# A nanobody against a Trichoplax methyltransferase

Let us begin with a lysine. It sat on a surface loop of our target, the methylated-DNA--protein-cysteine methyltransferase of Trichoplax, carrying a positive charge into a site made of loops and helices. Facing it was a nanobody of 114 residues, whose binding loops are called CDR1, CDR2 and CDR3. Every structure and binding effect I will describe was inferred by computation, and none was observed in an experiment.

The target sequence: MDDEIEMAEVLVPIGKIRIQLSAGILNKIKILPAQGKCVKVARLDGDFKQLSPPMQKCVEWMLAYFNNIKQMPLNASELPLPAFDEDSFTSKVYKTLTEEIGPGKTISYGDLASLAGRDRAARAVGSAMKRNDLPIVIPCHRVVKNDGGLGNYSSYNGCITKEWLIKHEQSC

The starting nanobody: QVQLVESGGGLVQAEGSLRLSCLVSGDTSNAVFLGWYRQAPGKQREFVARILSSGGITYADSVRGRFTISKDNSKKTLYLQMGSLQPEDTAVYYCRLGQGRGYWGQGTQVTVSS

This is the structural model for those sequences.
């Protein structure tokens, strides 16, 4: 099936967020540099009413994350996410991360591996974090090293963005 | 600054019972789980049981049906009730808090004699 790719961009304090749907399924989020000054209040770049209903949900979720995180309905599973593969450890890691490690919380790579069913699979969790195509929605920024260090972050501006997201969630 | 202090270990005969306690102090408002791990001589530390902040409880297969994890929030204490103990349950038992980097207690020795 050749289904239409839909994109939307949300301007945010850390740059902009590009959201991509493929056939109505959220399949990519990118954190990108702003062109010019960053906004203080997140807003859609474009016309909300022209977005498909599934994209409207993703945009509303993202705006709430940056502007209203304390009042946010935090059920990312209501978004049009790719199907869960119950045989995939990577899918179990993403599901555990989104369901159990909410805003303001962090967890080590090893503990997340254990929660996802494999006690000594911290490296596999690290690989899952690197492959995460849906940052923020699947909150890989909340996974930290055993020594308290942030570790790597593959999105724009690396650990600066990771630290910002953690502090954003903790300060609210 | 979180501290975890285990107690209740000791020597017990096979088929006996023991109850371990873990006193938790400090700010745990962002905890993801509390749990028990153990390390037998010459082996790596292994998962035993955990309670998620969401309420879910998980046991290792080797202890399911014999051990019961619980907590008392008013006493800030995590418990492990161990029944039908066997010599292979002999280990140092550790309390773990899943919050950020994670925290360990000092451990308490459990020795099960045949």
């Amino acid at each position: 099936m050749d289904d239409e790719i839909e994109m939307a961009e949300v301007l945010v304090p850390i740059g902009k967020i590009r959201i991509q749907l493929s056939a109505g399924i959220l399949n990519k989020i990118k954190i990108l540099p702003a062109q010019g000054k960053c906004v203080k209040v997140a807003r859609l770049d474009g016309d909300f009413k022209q977005l498909s209903p599934p994209m409207q949900k993703c945009v509303e979720w993202m705006l709430a994350y940056f502007n209203n995180i304390k009042q946010m309905p935090l059920n990312a599973s209501e978004l049009p996410l790719p199907a869960f593969d119950e045989d995939s450890f990577t899918s179990k890691v993403y599901k555990t991360l989104t369901e159990e490690i909410g805003p303001g919380k962090t967890i080590s790579y090893g503990d997340l591996a254990s929660l996802a069913g494999r006690d000594r699979a911290a490296r596999a969790v690290g690989s899952a974090m690197k492959r995460n195509d849906l940052p923020i929605v699947i909150p890989c920024h909340r996974v930290v090293k055993n020594d308290g260090g942030l570790g790597n972050y593959s999105s724009y501006n690396g650990c600066i963005t990771k630290e910002w997201l953690i502090k954003h969630e903790q300060s609210c | 600054q979180v501290q975890l202090v285990e107690s209740g270990g000791g020597l017990v005969q096979a088929e006996g019972s023991l109850r371990l306690s873990c006193l938790v102090s400090g700010d745990t408002s962002n905890a993801v789980f509390l749990g028990w791990y153990r390390q037998a001589p010459g082996k790596q530390r292994e998962f035993v049981a955990r309670i998620l902040s969401s309420g879910g409880i998980t046991y290792a297969d080797s202890v399911r049906g014999r051990f019961t994890i619980s907590k008392d929030n008013s006493k800030k204490t995590l418990y492990l009730q161990m029944g039908s103990l066997q010599p292979e349950d002999t280990a140092v038992y550790y309390c773990r808090l899943g919050q950020g980097r994670g925290y360990w207690g000092q451990g308490t020795q459990v020795t099960v004699s045949s």

Numbering runs sequentially along each chain, without an antibody scheme, and our lysine was the target's Lys105. The nanobody's CDR1 lay against that residue and the target's Ile101, Ile107 and Asp111. CDR2 met the target's Glu100, Ser114 and Leu115, CDR3 reached its Thr106, Ser108, Asp111 and Asn146, and the framework touched its Ser114 and Arg120.

Each variant was built on the best design so far, which I will call the reference, and compared with it. All mutations were in the nanobody.

## V32L and F33D

Swapped into the reference, V32L and F33D were predicted to impair binding severely. In CDR1, Val32 had rested on the target's Ile101, Lys105 and Ile107, and Phe33 on its Asp111 and Leu115. The variant had no reliable placement. An aspartate beside Asp111 could have been repelled, or the longer leucine crowded, but the pair did not let us tell.

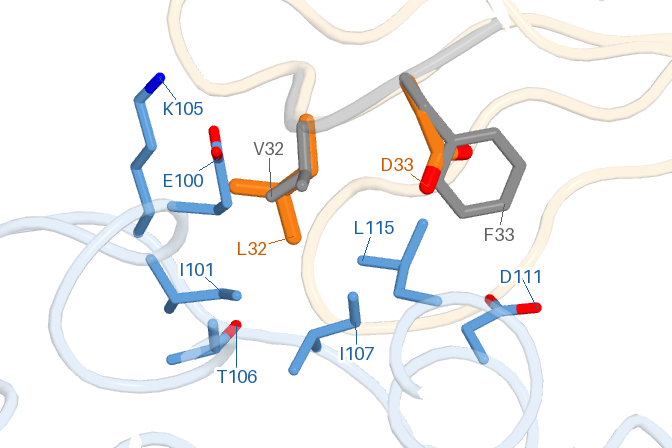
V32L and F33D are laid onto the earlier pose near target Lys105, Ile107, Asp111 and Leu115, with old side chains gray, new ones orange and target residues blue. Dashes in these pictures mark polar contacts in a single prediction; the text counts only contacts that most of the models share.

## N30R

Variant N30R showed a predicted gain in affinity. Asn30, in CDR1, had only grazed the target's Gly104 and Lys105. Arginine hydrogen-bonded to the backbone of Gly104 and Gln170 and lay against Gln170. Its length and hydrogen-bond donors probably let it reach carbonyls that asparagine could not. This became the reference.

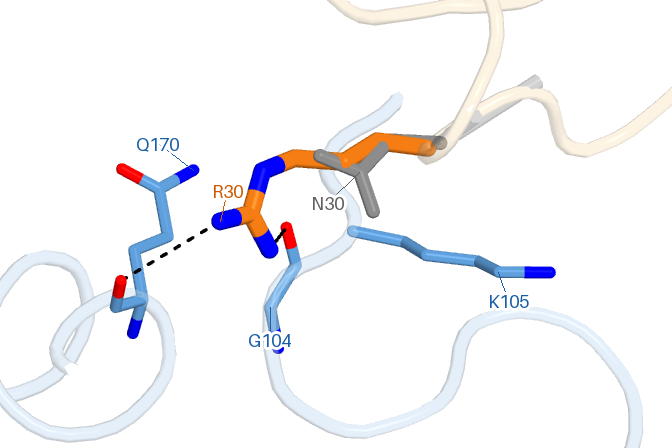
N30R is shown with target Gly104, Lys105 and Gln170.

## G98T

The predicted effect of G98T was much weaker binding. Gly98, in CDR3, had hardly met the target's Asp111. Threonine hydrogen-bonded to it and pressed against both it and Ile107. But notice the neighbours: despite some gains in CDR2, the nanobody's Val32 lost Ile107, and its Arg101 lost the target's Asn146 and Gly148. Making room for a side chain may have cost more than the new bond repaid.

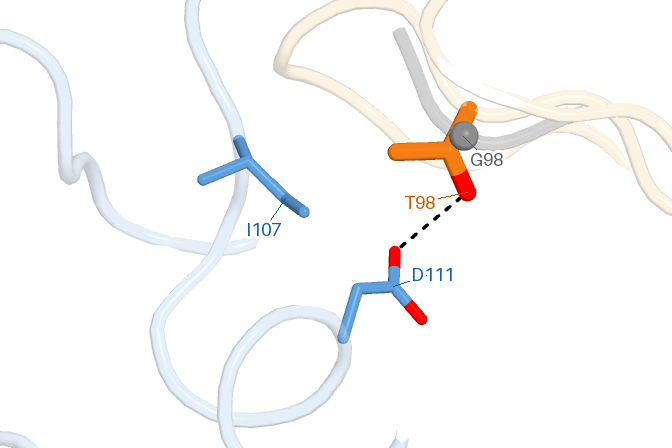
G98T is shown with target Ile107 and Asp111.

## G56R

Next came G56R, a large computed regression from the reference. Gly56, in CDR2, had no steady contact with the target, yet arginine left the complex without a dependable pose. The contacts did not explain this, though glycine may have permitted a backbone turn that the loop needed.

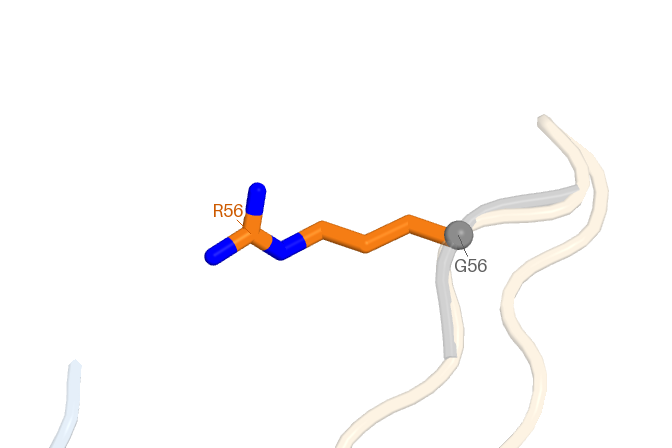
G56R is laid onto the earlier pose, with no target residue close enough to draw.

## R30Q

Introduced into the reference, R30Q impaired predicted binding. Glutamine gave up arginine's bonds to the target's Gly104 and Gln170 and merely brushed Gly104 and Lys105, while CDR3 rearranged its contacts around the target's Asn146. A shorter, neutral donor apparently could not do arginine's job.

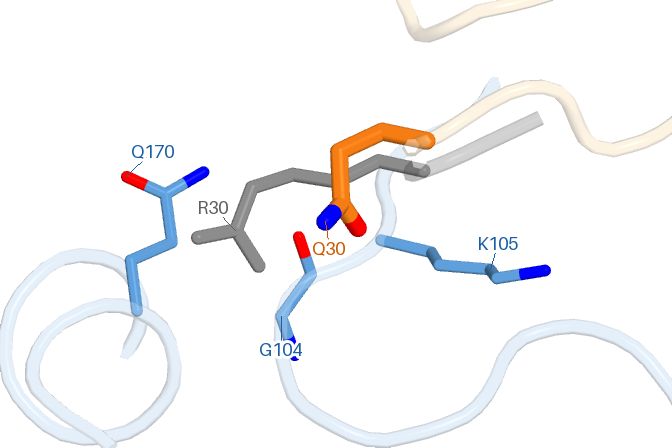
R30Q is shown with target Gly104, Lys105 and Gln170.

## F33I

Variant F33I gave essentially no change in computed affinity. Isoleucine kept phenylalanine's contact with the target's Asp111 but lost Leu115, against which the nanobody's Leu52 gained packing. Neighbouring Ala31 and Val32 also loosened their hold. The aromatic ring seemed dispensable, but the reference kept Phe33.

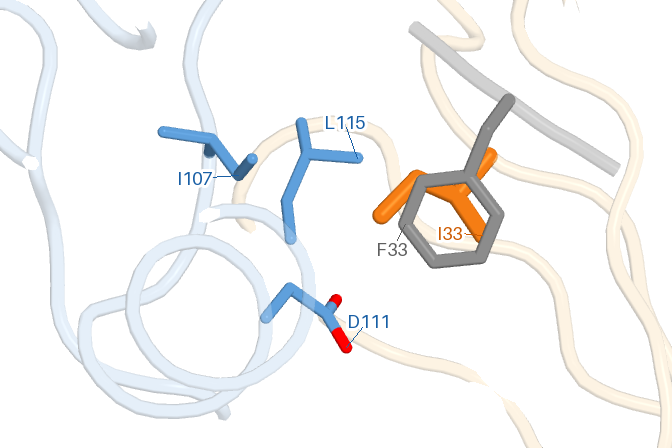
F33I is shown with target Ile107, Asp111 and Leu115.

## A31K and S53D

Together, A31K and S53D were expected to make binding stronger, and here we return to our lysine. Position 31, in CDR1, kept its backbone hydrogen bond to the target's Lys105. In CDR2, where Ser53 had scarcely reached Lys105, aspartate formed a salt bridge with it. That charge pairing was a plausible explanation, though neither mutation was tested alone. Both were carried forward.

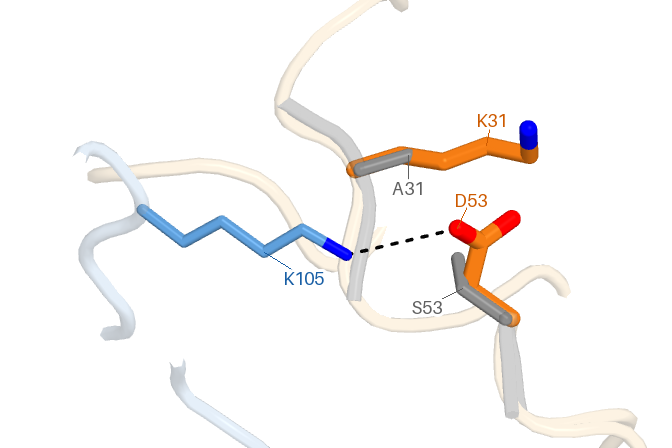
A31K and S53D are shown with target Lys105.

## G100P

With G100P we had a steep predicted regression. The nanobody's Gly100, in CDR3, had bonded backbone to backbone with the target's Thr106 and Ser108, and the proline variant found no trustworthy pose. Proline lacks an amide hydrogen and restricts the chain, either of which could have spoiled such close pairing.

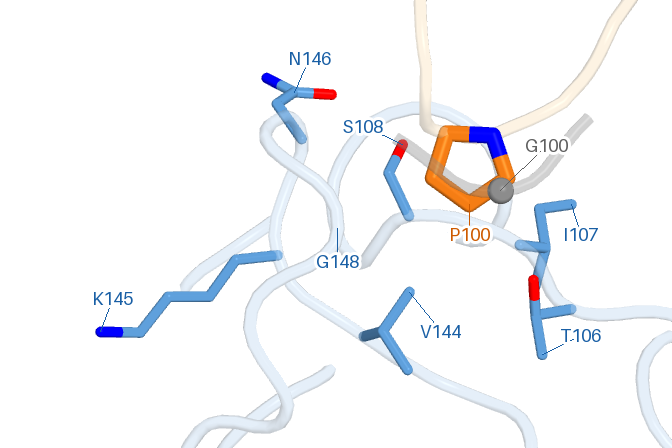
G100P is shown with target Thr106, Ser108 and nearby residues, including Val144 and Asn146.

## R30G and G98S

Placed in the reference, R30G and G98S impaired modelled binding. Gly30 lost the bonds to the target's Gly104 and Gln170, barely reaching Lys105. Ser98 touched and hydrogen-bonded to the target's Asp111, which glycine had only skirted, while the nanobody's Val32 and Phe33 came off Ile107. Either mutation could have contributed to the decline.

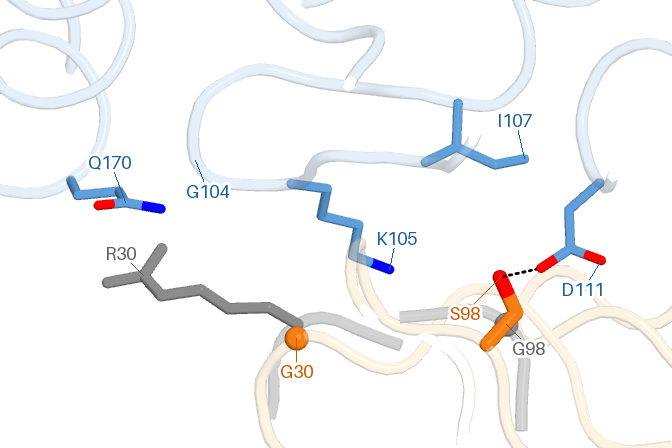
R30G and G98S are shown with target Gly104, Lys105, Ile107, Asp111 and Gln170.

## R96Y

Variant R96Y brought a gain in predicted affinity. Arg96, in CDR3, had formed a salt bridge with the target's Asp111, and tyrosine replaced it with a hydrogen bond and packing against the same residue. Contacts with the target's Ile107 and Asn146 were lost elsewhere, so the gain was not obvious from the interface. Perhaps a rigid ring with a hydroxyl fitted better than a flexible charge. This became the reference.

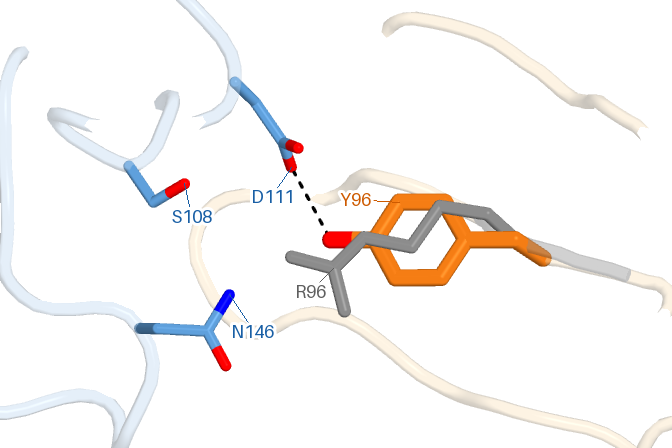
R96Y is shown with target Ser108, Asp111 and Asn146.

## L52S

The computed effect of L52S was far weaker binding. Leu52, in CDR2, had nestled against the target's Glu100 and Leu115, whereas serine only just reached Glu100. The pose shifted, and the nanobody's Phe33 lost Leu115 too. Leucine's nonpolar bulk had probably helped seat both loops.

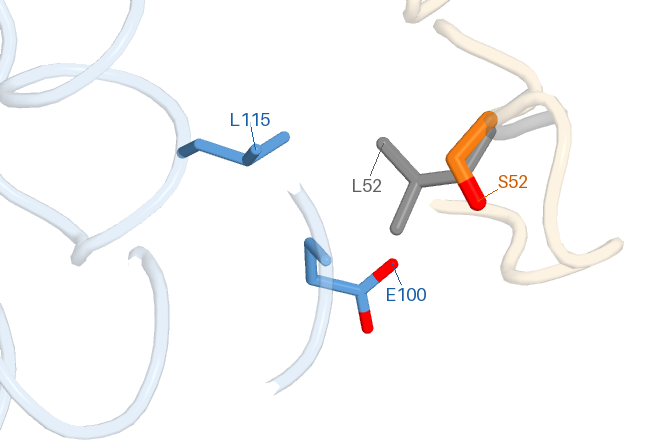
L52S is shown with target Glu100 and Leu115.

## R30G

On its own, R30G was a large computed step back. The bonds to the target's Gly104 and Gln170 disappeared, leaving a glancing contact with Lys105, and the nanobody's Phe33 slipped off Leu115. The drop exceeded that of the earlier pair, but the reference had changed, so we could not conclude that Ser98 had cushioned it.

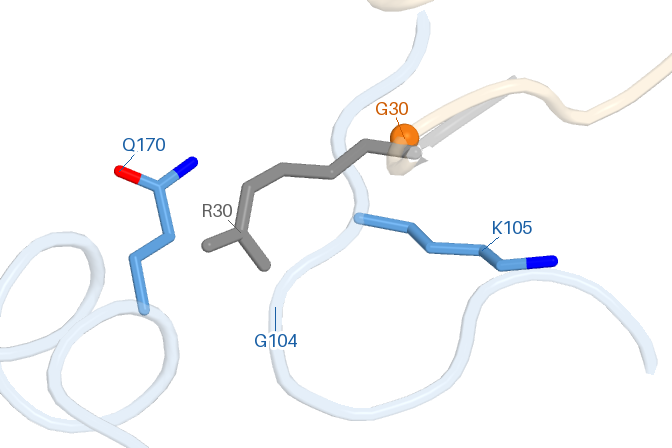
R30G is shown with target Gly104, Lys105 and Gln170.

## R50Q

Swapped in, R50Q was predicted to impair binding badly. Arg50, in CDR2, had hydrogen-bonded to the backbone and side chain of the target's Ser114 while lying against Leu115. With glutamine, no convincing pose emerged. It was presumably too short for those bonds and too polar to compensate by packing.

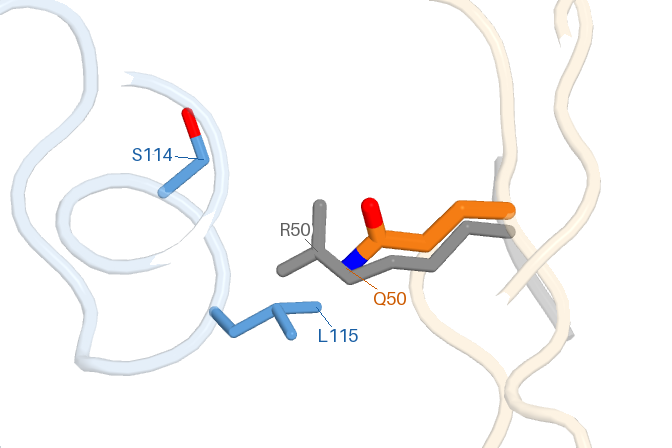
R50Q is shown with target Ser114 and Leu115.

## L52I and G100Y

The variant with L52I and G100Y showed a large loss in modelled affinity. Leu52 had rested on the target's Glu100 and Leu115, and the nanobody's Gly100 had paired with the backbone of Thr106 and Ser108. Now the complex could not be placed with confidence. I would suspect the bulky tyrosine in so close an approach, but isoleucine's different branching could also have mattered.

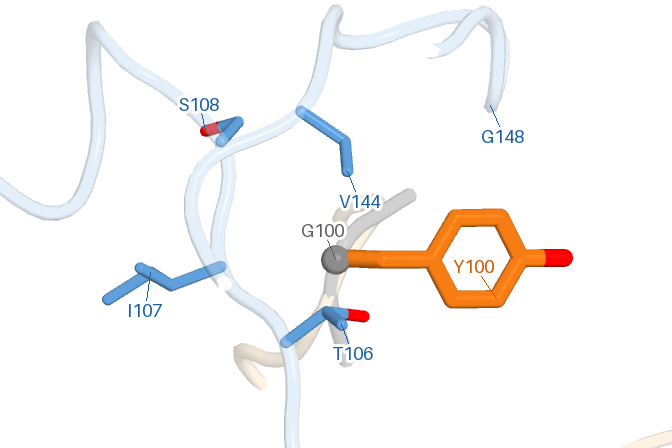
G100Y is shown with target Thr106, Ile107, Ser108, Val144 and Gly148.

## R50L

The predicted effect of R50L was weaker binding. Leucine preserved the packing against the target's Leu115 but could not hydrogen-bond to Ser114. It fared less badly than glutamine, suggesting that arginine did two jobs, with its hydrocarbon stem and its polar tip, and leucine kept one.

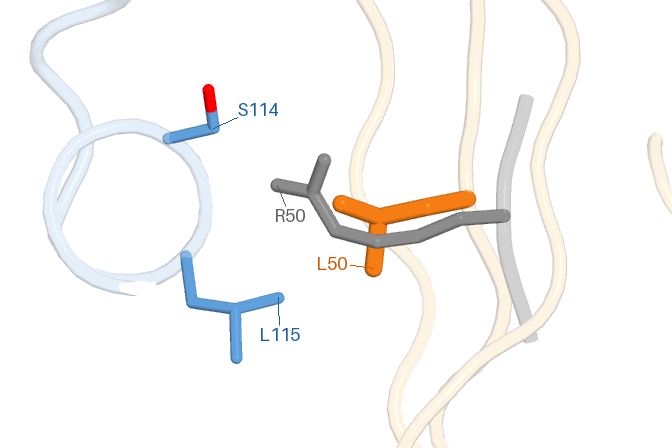
R50L is shown with target Ser114 and Leu115.

## G98Y

For G98Y, the prediction was a sharp regression from the reference. Where glycine had sat lightly beside the target's Asp111, tyrosine left no credible pose. As with threonine, there was probably too little room.

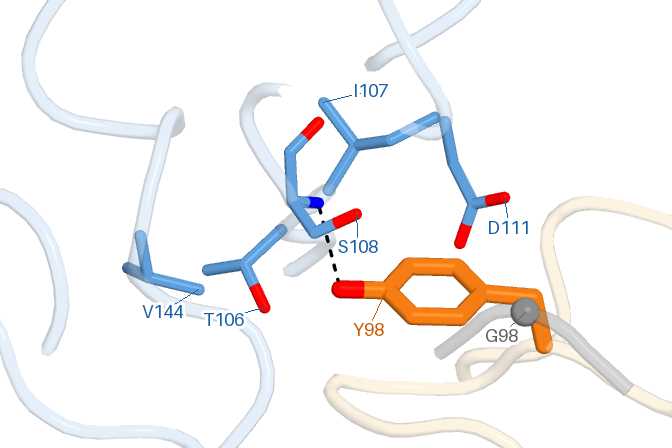
G98Y is shown with target Thr106, Ile107, Ser108, Asp111 and Val144.

## What the target wanted

The best design carried N30R, A31K, S53D and R96Y. It was predicted to bind far better than the start, with a confidently modelled interface.

Its sequence: QVQLVESGGGLVQAEGSLRLSCLVSGDTSRKVFLGWYRQAPGKQREFVARILDSGGITYADSVRGRFTISKDNSKKTLYLQMGSLQPEDTAVYYCYLGQGRGYWGQGTQVTVSS

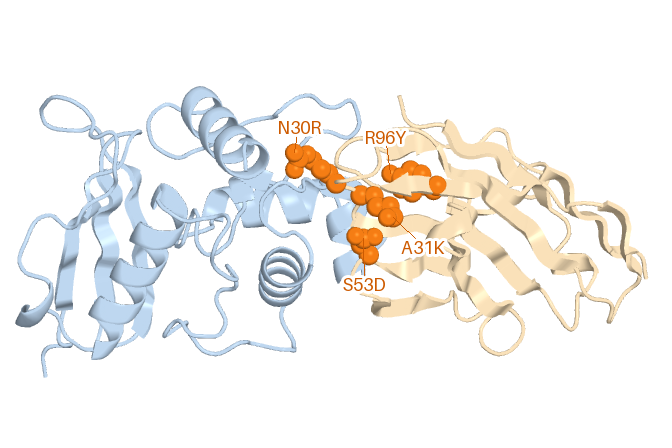
The final complex is shown with the target pale blue, the nanobody pale orange and the side chains that differ from the start as orange spheres.

So what did the predictions favor? In CDR1, they favored arginine at position 30, long enough to reach the backbone of the target's Gly104 and Gln170. Nonpolar residues at 32 and 33 supplied packing, with isoleucine about as good as phenylalanine at 33. Around the target's Lys105, they favored Lys31 and Asp53 as a pair, with the acid forming the salt bridge.

In CDR2, they favored arginine at 50 for the target's Ser114 and Leu115, and leucine at 52 against its Glu100 and Leu115. In CDR3, tyrosine at 96 was preferred to arginine beside the target's Asp111. The nanobody's Ser54 and Gln44 bonded to the target's Glu100 and Arg120, respectively, but were never varied.

The predictions argued against shortening the arginines at 30 and 50, shrinking Leu52, or introducing Leu32 and Asp33 together. They also favored leaving the nanobody's glycines at 56, 98 and 100 alone, since every variant that replaced one fared worse, even when it gained a hydrogen bond.